# Shaping a minibinder for the ligand-binding domain of nhr-217

A leucine on one helix of the target meets three side chains of the starting binder, in a hydrophobic patch bordered by polar residues. The target is the ligand-binding domain of the *Caenorhabditis elegans* nuclear hormone receptor nhr-217, and the binder has 94 residues.

Target sequence: ILKVSNSSLFKFYLNQVEKAVKLRQKNTLTIKTNAELLKIVATQQELALEACRTCPGMDLLDKEDRKVVQKYFVFSNVWIESTWLYSLAKEHLETENNLNFDINLKKFIEQVKSTLLFSFSQFKLNIFELAAFKAICIWKLIYHETSRAMKIIAQEHYDGVASALRNYYETHTSMDHSEIAIRIGEITLLVVSIFQLYHDMAKLYVQIGIPF

Starting binder: SYLDSFIDSIIERVKKFGYKETLRRVLKELEQLIGKPVDIEKVVKEAGELKTVSDIVRLSVDFMKKQGFLILLTEKEMEIIDNDLDKYVEKMLS

Backbone model:
Amino acid sequence: ILKVSNSSLFKFYLNQVEKAVKLRQKNTLTIKTNAELLKIVATQQELALEACRTCPGMDLLDKEDRKVVQKYFVFSNVWIESTWLYSLAKEHLETENNLNFDINLKKFIEQVKSTLLFSFSQFKLNIFELAAFKAICIWKLIYHETSRAMKIIAQEHYDGVASALRNYYETHTSMDHSEIAIRIGEITLLVVSIFQLYHDMAKLYVQIGIPF
Amino acid sequence: SYLDSFIDSIIERVKKFGYKETLRRVLKELEQLIGKPVDIEKVVKEAGELKTVSDIVRLSVDFMKKQGFLILLTEKEMEIIDNDLDKYVEKMLS
């Protein structure tokens, strides 16, 4: 129904992850002020708009559903890719206390570090696995909040990306069936952590006045 | 499907580690993802004799339900877990 091969669908997400990483001037996890976060969100909103224009299946959605998809791309760009990139660094400098650091923002960043960052540090996803994880997160979050049309499109994205990820392991690694199954299971279970983070992010944005 | 990926992972872990250790590992992953401490050894002890992949799937889903996290599964997948899990797992094992 998306009218693209699983390989092309996977490449779309890989391209989006690469853009989000390359276009980032500052890692979200290093910010200290609400203004810094607002600037990052605004920048990543523009990337998400472009992603929505080119995302397979968007032509099948009405304007309101496309806005919902865009919000989840922004969430991914700001928090998922940034946290993954942060996990690749060997050391992070502890910055001095900043009295202007919003307590609600600080608490949320610490939540991201203790959950998602910790998991990325343990699983050490490569960029292909991150692209798959991004897609799975977006469409699993959307699936439970949306209309029947959106549910169909979400399932098609999930199925296509999951198939492409399995094929990636089969053709680009020496992993056996058992190793592939366990790894895919770990990546798919990791999605559990995203539900709480998304809802807590939405609450934070209301508290500090970031448009969402 | 998402449920297929989860079950397939548990099947392969049971082959490598056995039932009890697989349950420990799954609960440890869930503990980390949810960010709340879990007395994993108590859960394993209270589960008693683990004899099937379905036992582990059920316990994992029950744990997630208690934490309020059912977002991973579609309505159809939940129906399978509630009503047809043993048959579904047997098909996957054959």

All structures and outcomes here are computed predictions, unverified by measurement.

That leucine, Leu189, faces the binder's helix 2, while helix 1 and a loop around binder position 70 cover neighbouring surfaces. Each candidate is made from the parent, the best design so far, and its mutations carry forward only where stated. Contacts name the binder's residue first and the target's second.

## Candidate 1

Gain, loss or no change from Leu33 to Val with Ile34 to Met? A slight predicted gain, and both carry forward. On helix 2, Val33 keeps Leu190 and trades Leu189 and Ser193 for Val192, while Met34 only grazes the target. Neither mutation can be credited alone.

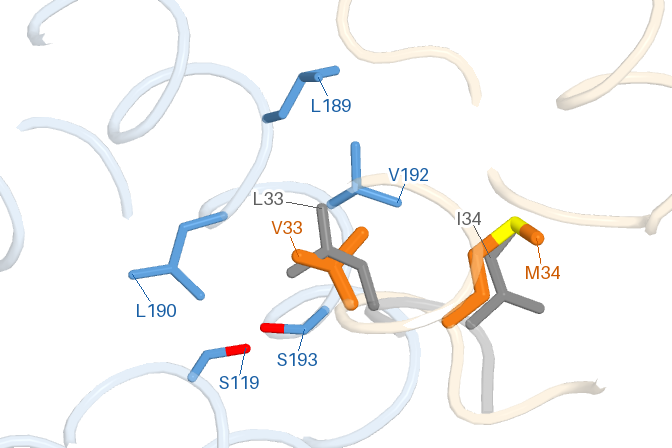
Leu33 to Val and Ile34 to Met (old side chains gray, new orange), with target Leu189, Leu190 and Val192 (blue). Only one of the repeated predictions is pictured each time, with dashes for its possible hydrogen bonds; a bond that most other predictions lack is treated as absent in the text.

## Candidate 2

Does the Gln32 to Ser variant still hold the target as well as before? Yes, just as well in the model. Either helix 2 side chain rests against Phe118, suggesting that glutamine's length is dispensable.

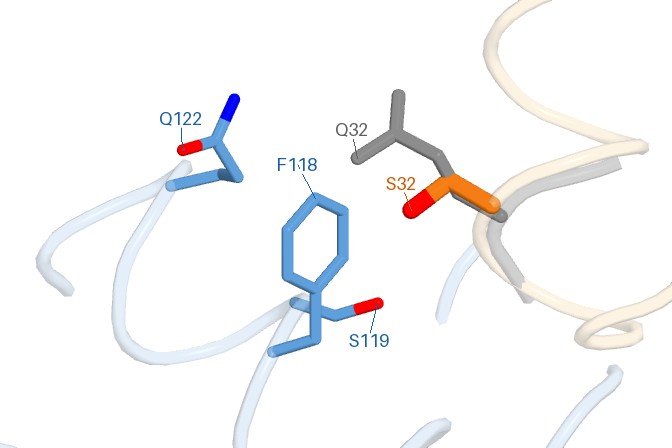
Gln32 to Ser, with target Phe118, Ser119 and Gln122.

## Candidate 3

Does the Glu29 to Asn variant bind less well than the parent? Yes, predicted binding is weaker. Asn29 on helix 2 still meets Leu189 and removes a negative charge near Glu186, which ought to help. Phe69 leaves Gln196, but does so in candidate 2 as well, so the contacts leave this loss unexplained.

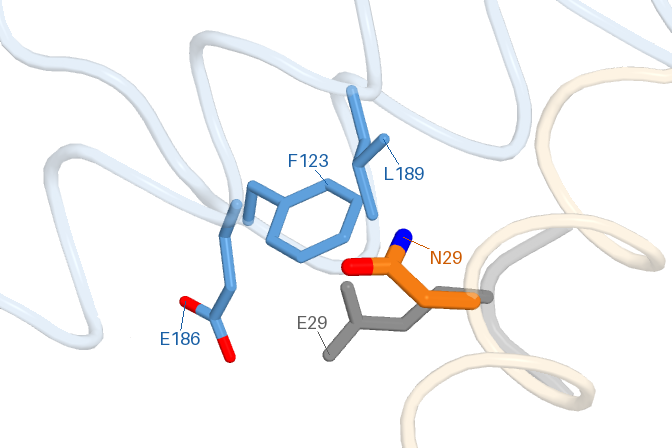
Glu29 to Asn, with target Phe123, Glu186 and Leu189.

## Candidate 4

Could Glu29 to Tyr with Ile71 to Asn give a tighter hold? No, a looser one is expected. Tyr29 adds contact with Phe123 and a hydrogen bond to the Glu186 backbone, while Asn71 in the loop keeps its backbone bond to His144. Added contacts do not guarantee improvement, and either mutation could be responsible.

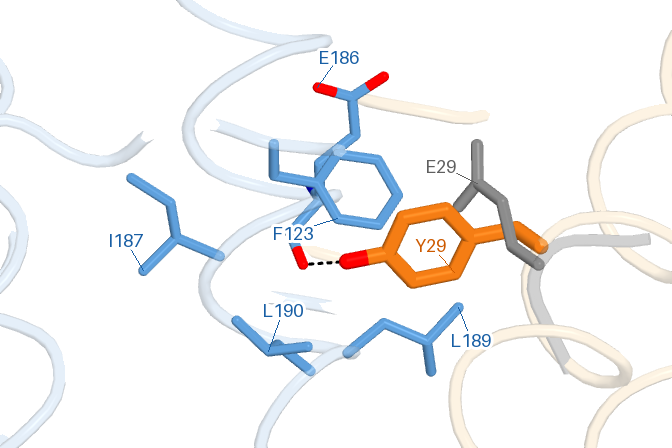
Glu29 to Tyr, with target Phe123, Glu186 and Leu189.

## Candidate 5

Where does Ser1 to Tyr stand relative to the parent? Level in predicted binding. At the chain's tip, Tyr1 hydrogen-bonds to Asp159 through its backbone, an interaction that needs no aromatic ring.

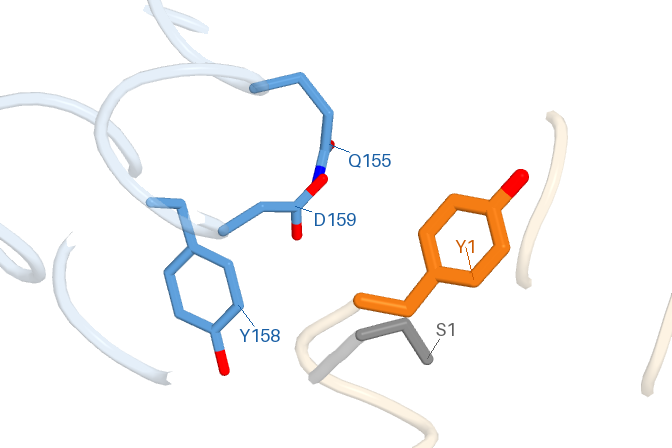
Ser1 to Tyr, with target Tyr158 and Asp159.

## Candidate 6

Does Glu12 to Ser damage the interface? Yes, binding is predicted to suffer. Glu12 on helix 1 hydrogen-bonds to His177 and Ser178. Ser12 still touches Ser178 and Ile182 but makes neither bond, probably because it lacks the reach of glutamate's carboxylate.

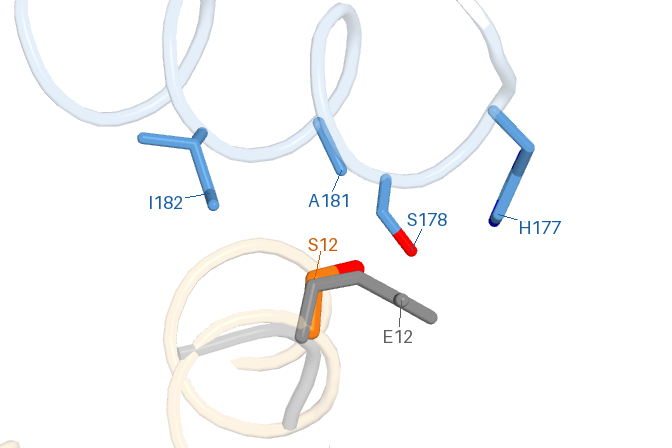
Glu12 to Ser, with target His177, Ser178 and Ile182.

## Candidate 7

Gain, loss or no change from Tyr2 to Ile with Leu50 to Ile? No predicted change. On helix 1, Ile2 loses tyrosine's hydrogen bond to the Thr188 backbone but still nestles against Lys140, Tyr158 and Thr188, so packing may matter more here. Loop position 50 makes no lasting target contact.

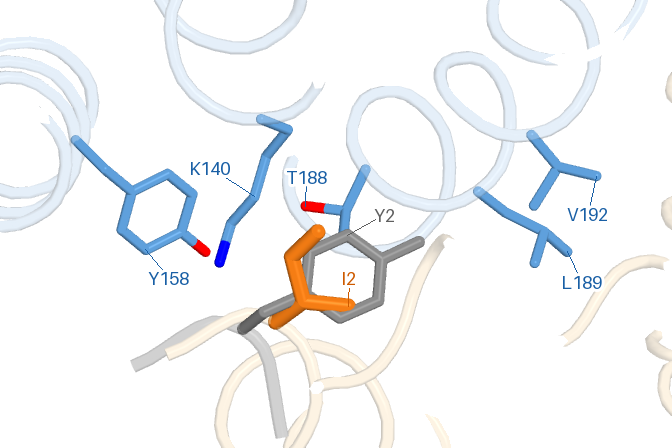
Tyr2 to Ile, with target Lys140, Tyr158 and Thr188.

## Candidate 8

With Val33 to Ile and Asn83 to Lys, does the binder hold on as well as before? Yes, the computed hold is similar. The larger Ile33 adds Leu189 and Ser193 to its contacts without evident benefit. Position 83, on helix 5, stays off the interface.

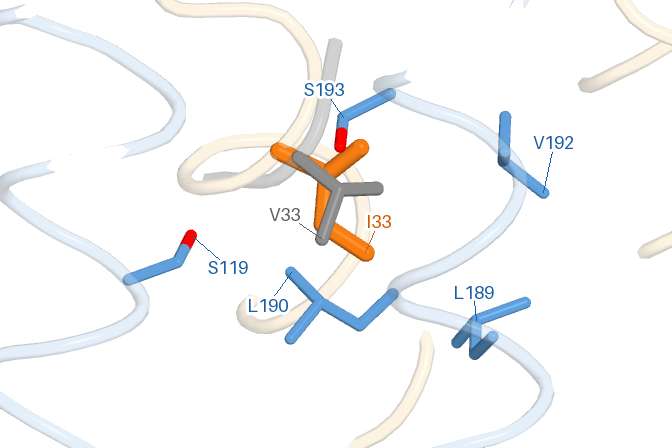
Val33 to Ile, with target Leu189, Leu190, Val192 and Ser193.

## Candidate 9

Does the Phe6 to Ile variant bind less well than the parent? No, about equally well in the model. Ile6 on helix 1 preserves the hydrophobic contact with Leu189 and adds Thr188, so the ring seems optional.

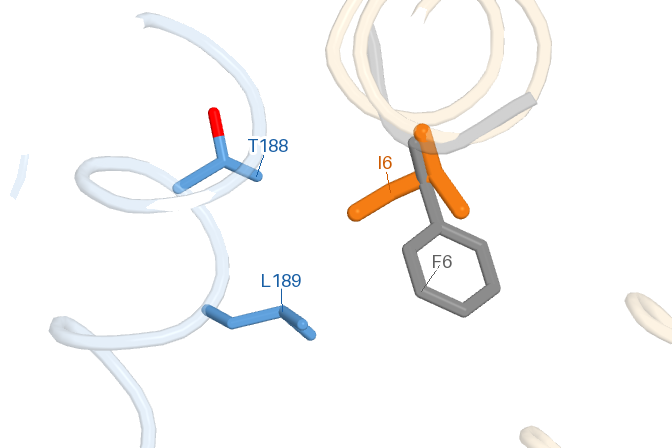
Phe6 to Ile, with target Thr188 and Leu189.

## Candidate 10

Could Ser5 to Asn with Leu70 to Gly tighten the hold? Yes, a tighter hold is predicted, and both carry forward. Where Ser5 on helix 1 only brushes the surface, Asn5 hydrogen-bonds to Tyr158 and leans on Ile184. In the loop, Gly70 gives up Phe195, which Phe69 now reaches. The longer amide, a more flexible loop or both may account for the gain.

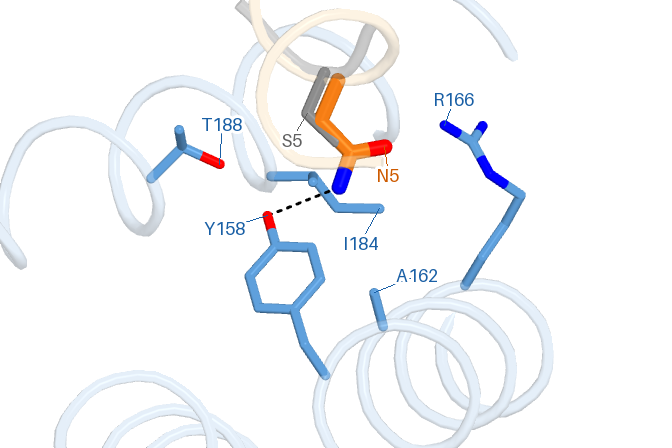
Ser5 to Asn, with target Tyr158 and Ile184.

## Candidate 11

Where does Leu73 to Phe stand against the parent? Ahead in predicted binding, so it becomes the new parent. Either loop residue merely skims His144. Elsewhere, Val33 gains a backbone hydrogen bond to Ser193 and Met64 meets Leu189, so the benefit may be indirect.

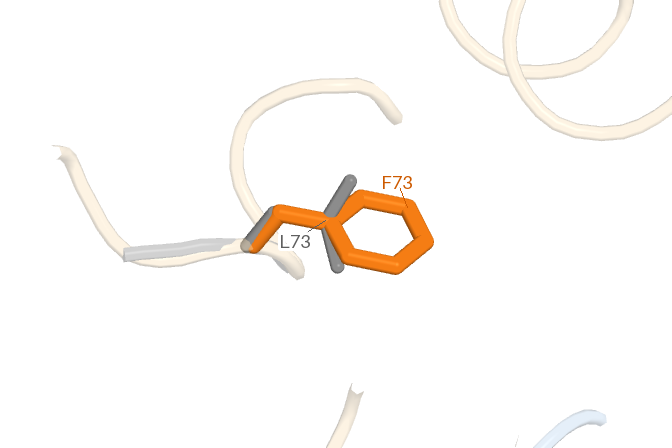
Leu73 to Phe, with no target residue near enough to draw.

## Candidate 12

Do Ser9 to Phe and Ile71 to Phe damage the interface? Yes, modelled binding suffers slightly. Phe9 on helix 1 spreads over Ile182, Gly185 and Leu189, while Phe6 and Leu30 lose Leu189. Phe71 reaches Val191 but loses its backbone bond to His144. Either ring may displace useful contacts.

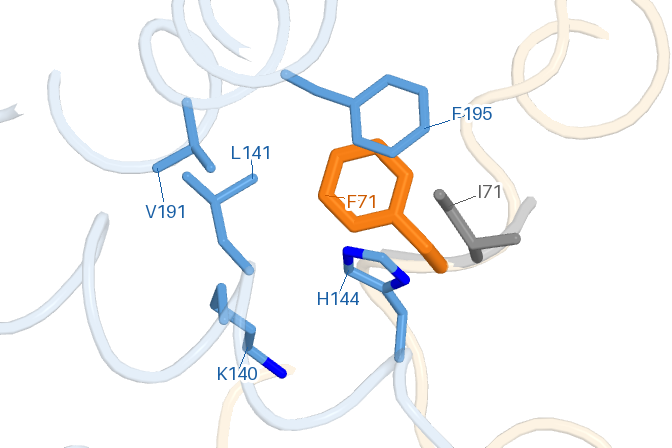
Ile71 to Phe, with target His144, Val191 and Phe195.

## Candidate 13

Gain, loss or no change from Phe6 to Ile with Gly35 to Glu? No change is expected. Ile6 again touches Thr188 and Leu189. Glu35, in a loop, gains a hydrogen bond to Ser114 while Asn5 loses its bond to Tyr158, perhaps an even trade.

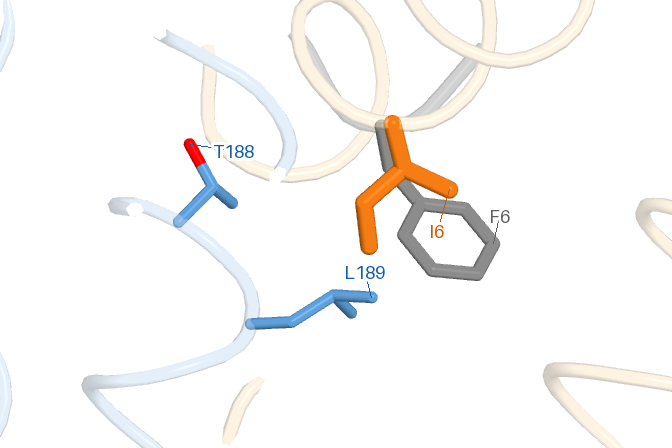
Phe6 to Ile, with target Thr188 and Leu189.

## Candidate 14

With Phe6 to Val and Glu29 to Asp, does the binder still hold on as well? No, slightly less well in the model. Both shorter side chains draw back from Leu189, as do Leu30 and Met64. Thinner coverage of that leucine is a plausible cause, though neither mutation is tested alone.

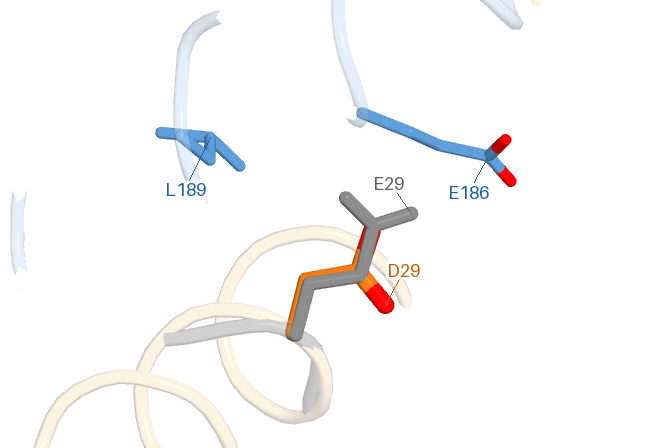
Glu29 to Asp, with target Glu186 and Leu189.

## Candidate 15

Does Val33 to Ile with Ile71 to Ser weaken binding? No, predicted binding matches the parent's. Ile33 covers much the same patch as valine. Ser71 loses Phe195 but keeps its backbone bond to His144, suggesting that a hydrophobic side chain is optional there.

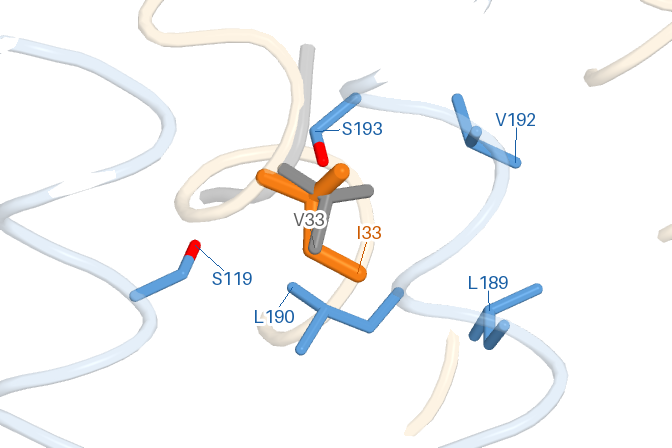
Val33 to Ile, with target Leu189, Leu190 and Val192.

## Candidate 16

Could Val33 to Asn give a tighter hold? Yes, slightly tighter by prediction, and it carries forward. Asn33 stays against Leu190 and Val192 while adding hydrogen bonds to Ser119 and the Leu189 backbone. Its amide seems to suit the patch's polar rim, although Gln32 loses its own bond to Ser119.

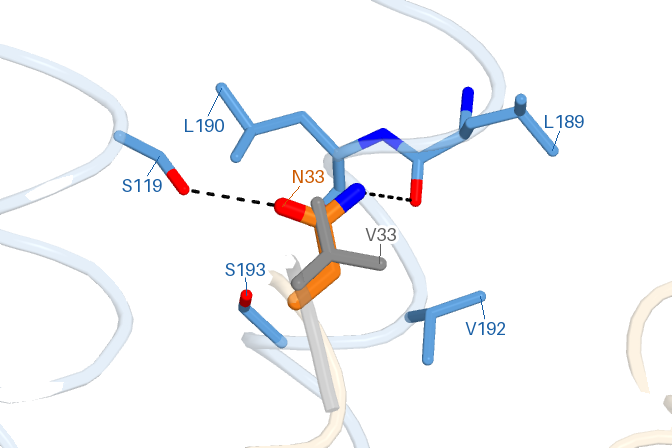
Val33 to Asn, with target Ser119, Leu189, Leu190 and Val192.

## Candidate 17

Where does Arg13 to Ser with Phe69 to Leu stand relative to the parent? Level in computed binding. Ser13 on helix 1 still touches Ile182, and Leu69 in the loop keeps Val192 while losing Phe195. The smaller pair appears sufficient.

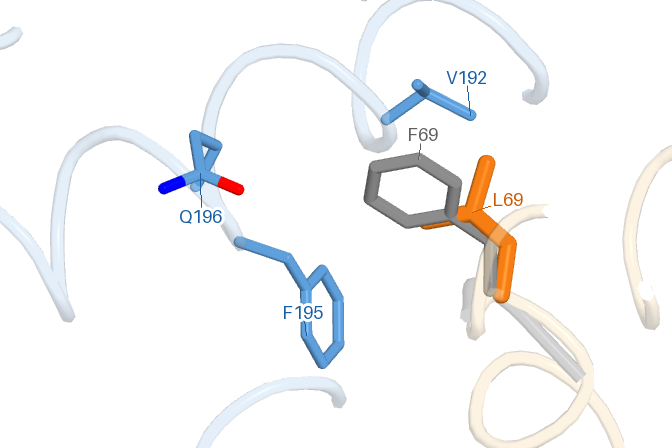
Phe69 to Leu, with target Val192 and Phe195.

## Candidate 18

Do Tyr2 to Phe and Asp8 to Met harm the interface? No, binding is expected to hold. Phe2 keeps tyrosine's packing but lacks the hydroxyl that bonds to the Thr188 backbone. Met8, also on helix 1, forfeits a salt bridge with Arg166, possibly offset by a new one from Glu77 to Lys140.

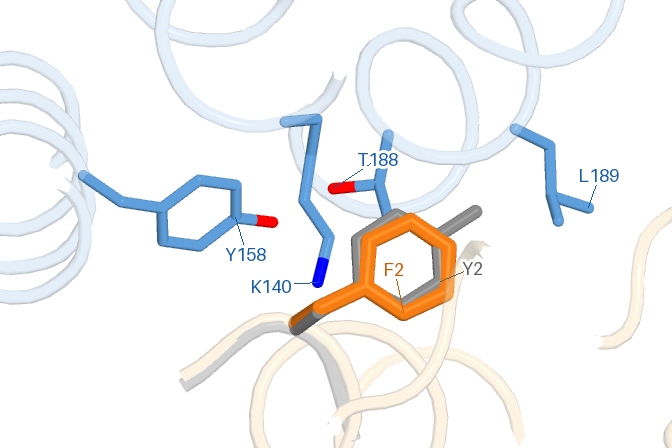
Tyr2 to Phe, with target Lys140, Tyr158 and Thr188.

## What does this target want from a binder?

Candidate 16 is the best overall, predicted to bind far better than the start. It carries Ser5 to Asn, Leu33 to Asn, Ile34 to Met, Leu70 to Gly and Leu73 to Phe.

Final binder: SYLDNFIDSIIERVKKFGYKETLRRVLKELEQNMGKPVDIEKVVKEAGELKTVSDIVRLSVDFMKKQGFGILFTEKEMEIIDNDLDKYVEKMLS

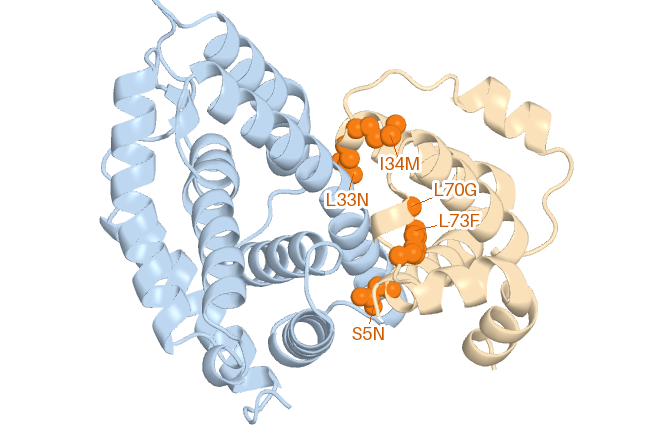
The final complex, with the target pale blue, the binder pale orange and side chains that differ from the start as orange spheres.

On binder helix 1, the predictions favor hydrophobic side chains at positions 2 and 6, and Glu12 reaching His177 and Ser178. Asn5, bonded to Tyr158, is favored together with the binder's Gly70. On helix 2, they favor Glu29 and Leu30 against Leu189 and, narrowly, an amide at position 33 that both packs and hydrogen-bonds. In the loop, they favor phenylalanine at 73, while Ile71 and Leu72 supply backbone bonds to His144 and Lys140 and both cover Phe195.

The predictions argue against shortening binder Glu12 or replacing binder Glu29, despite its like-charged neighbour on the target. More mildly, they discourage adding bulky rings at binder positions 9 and 71 together.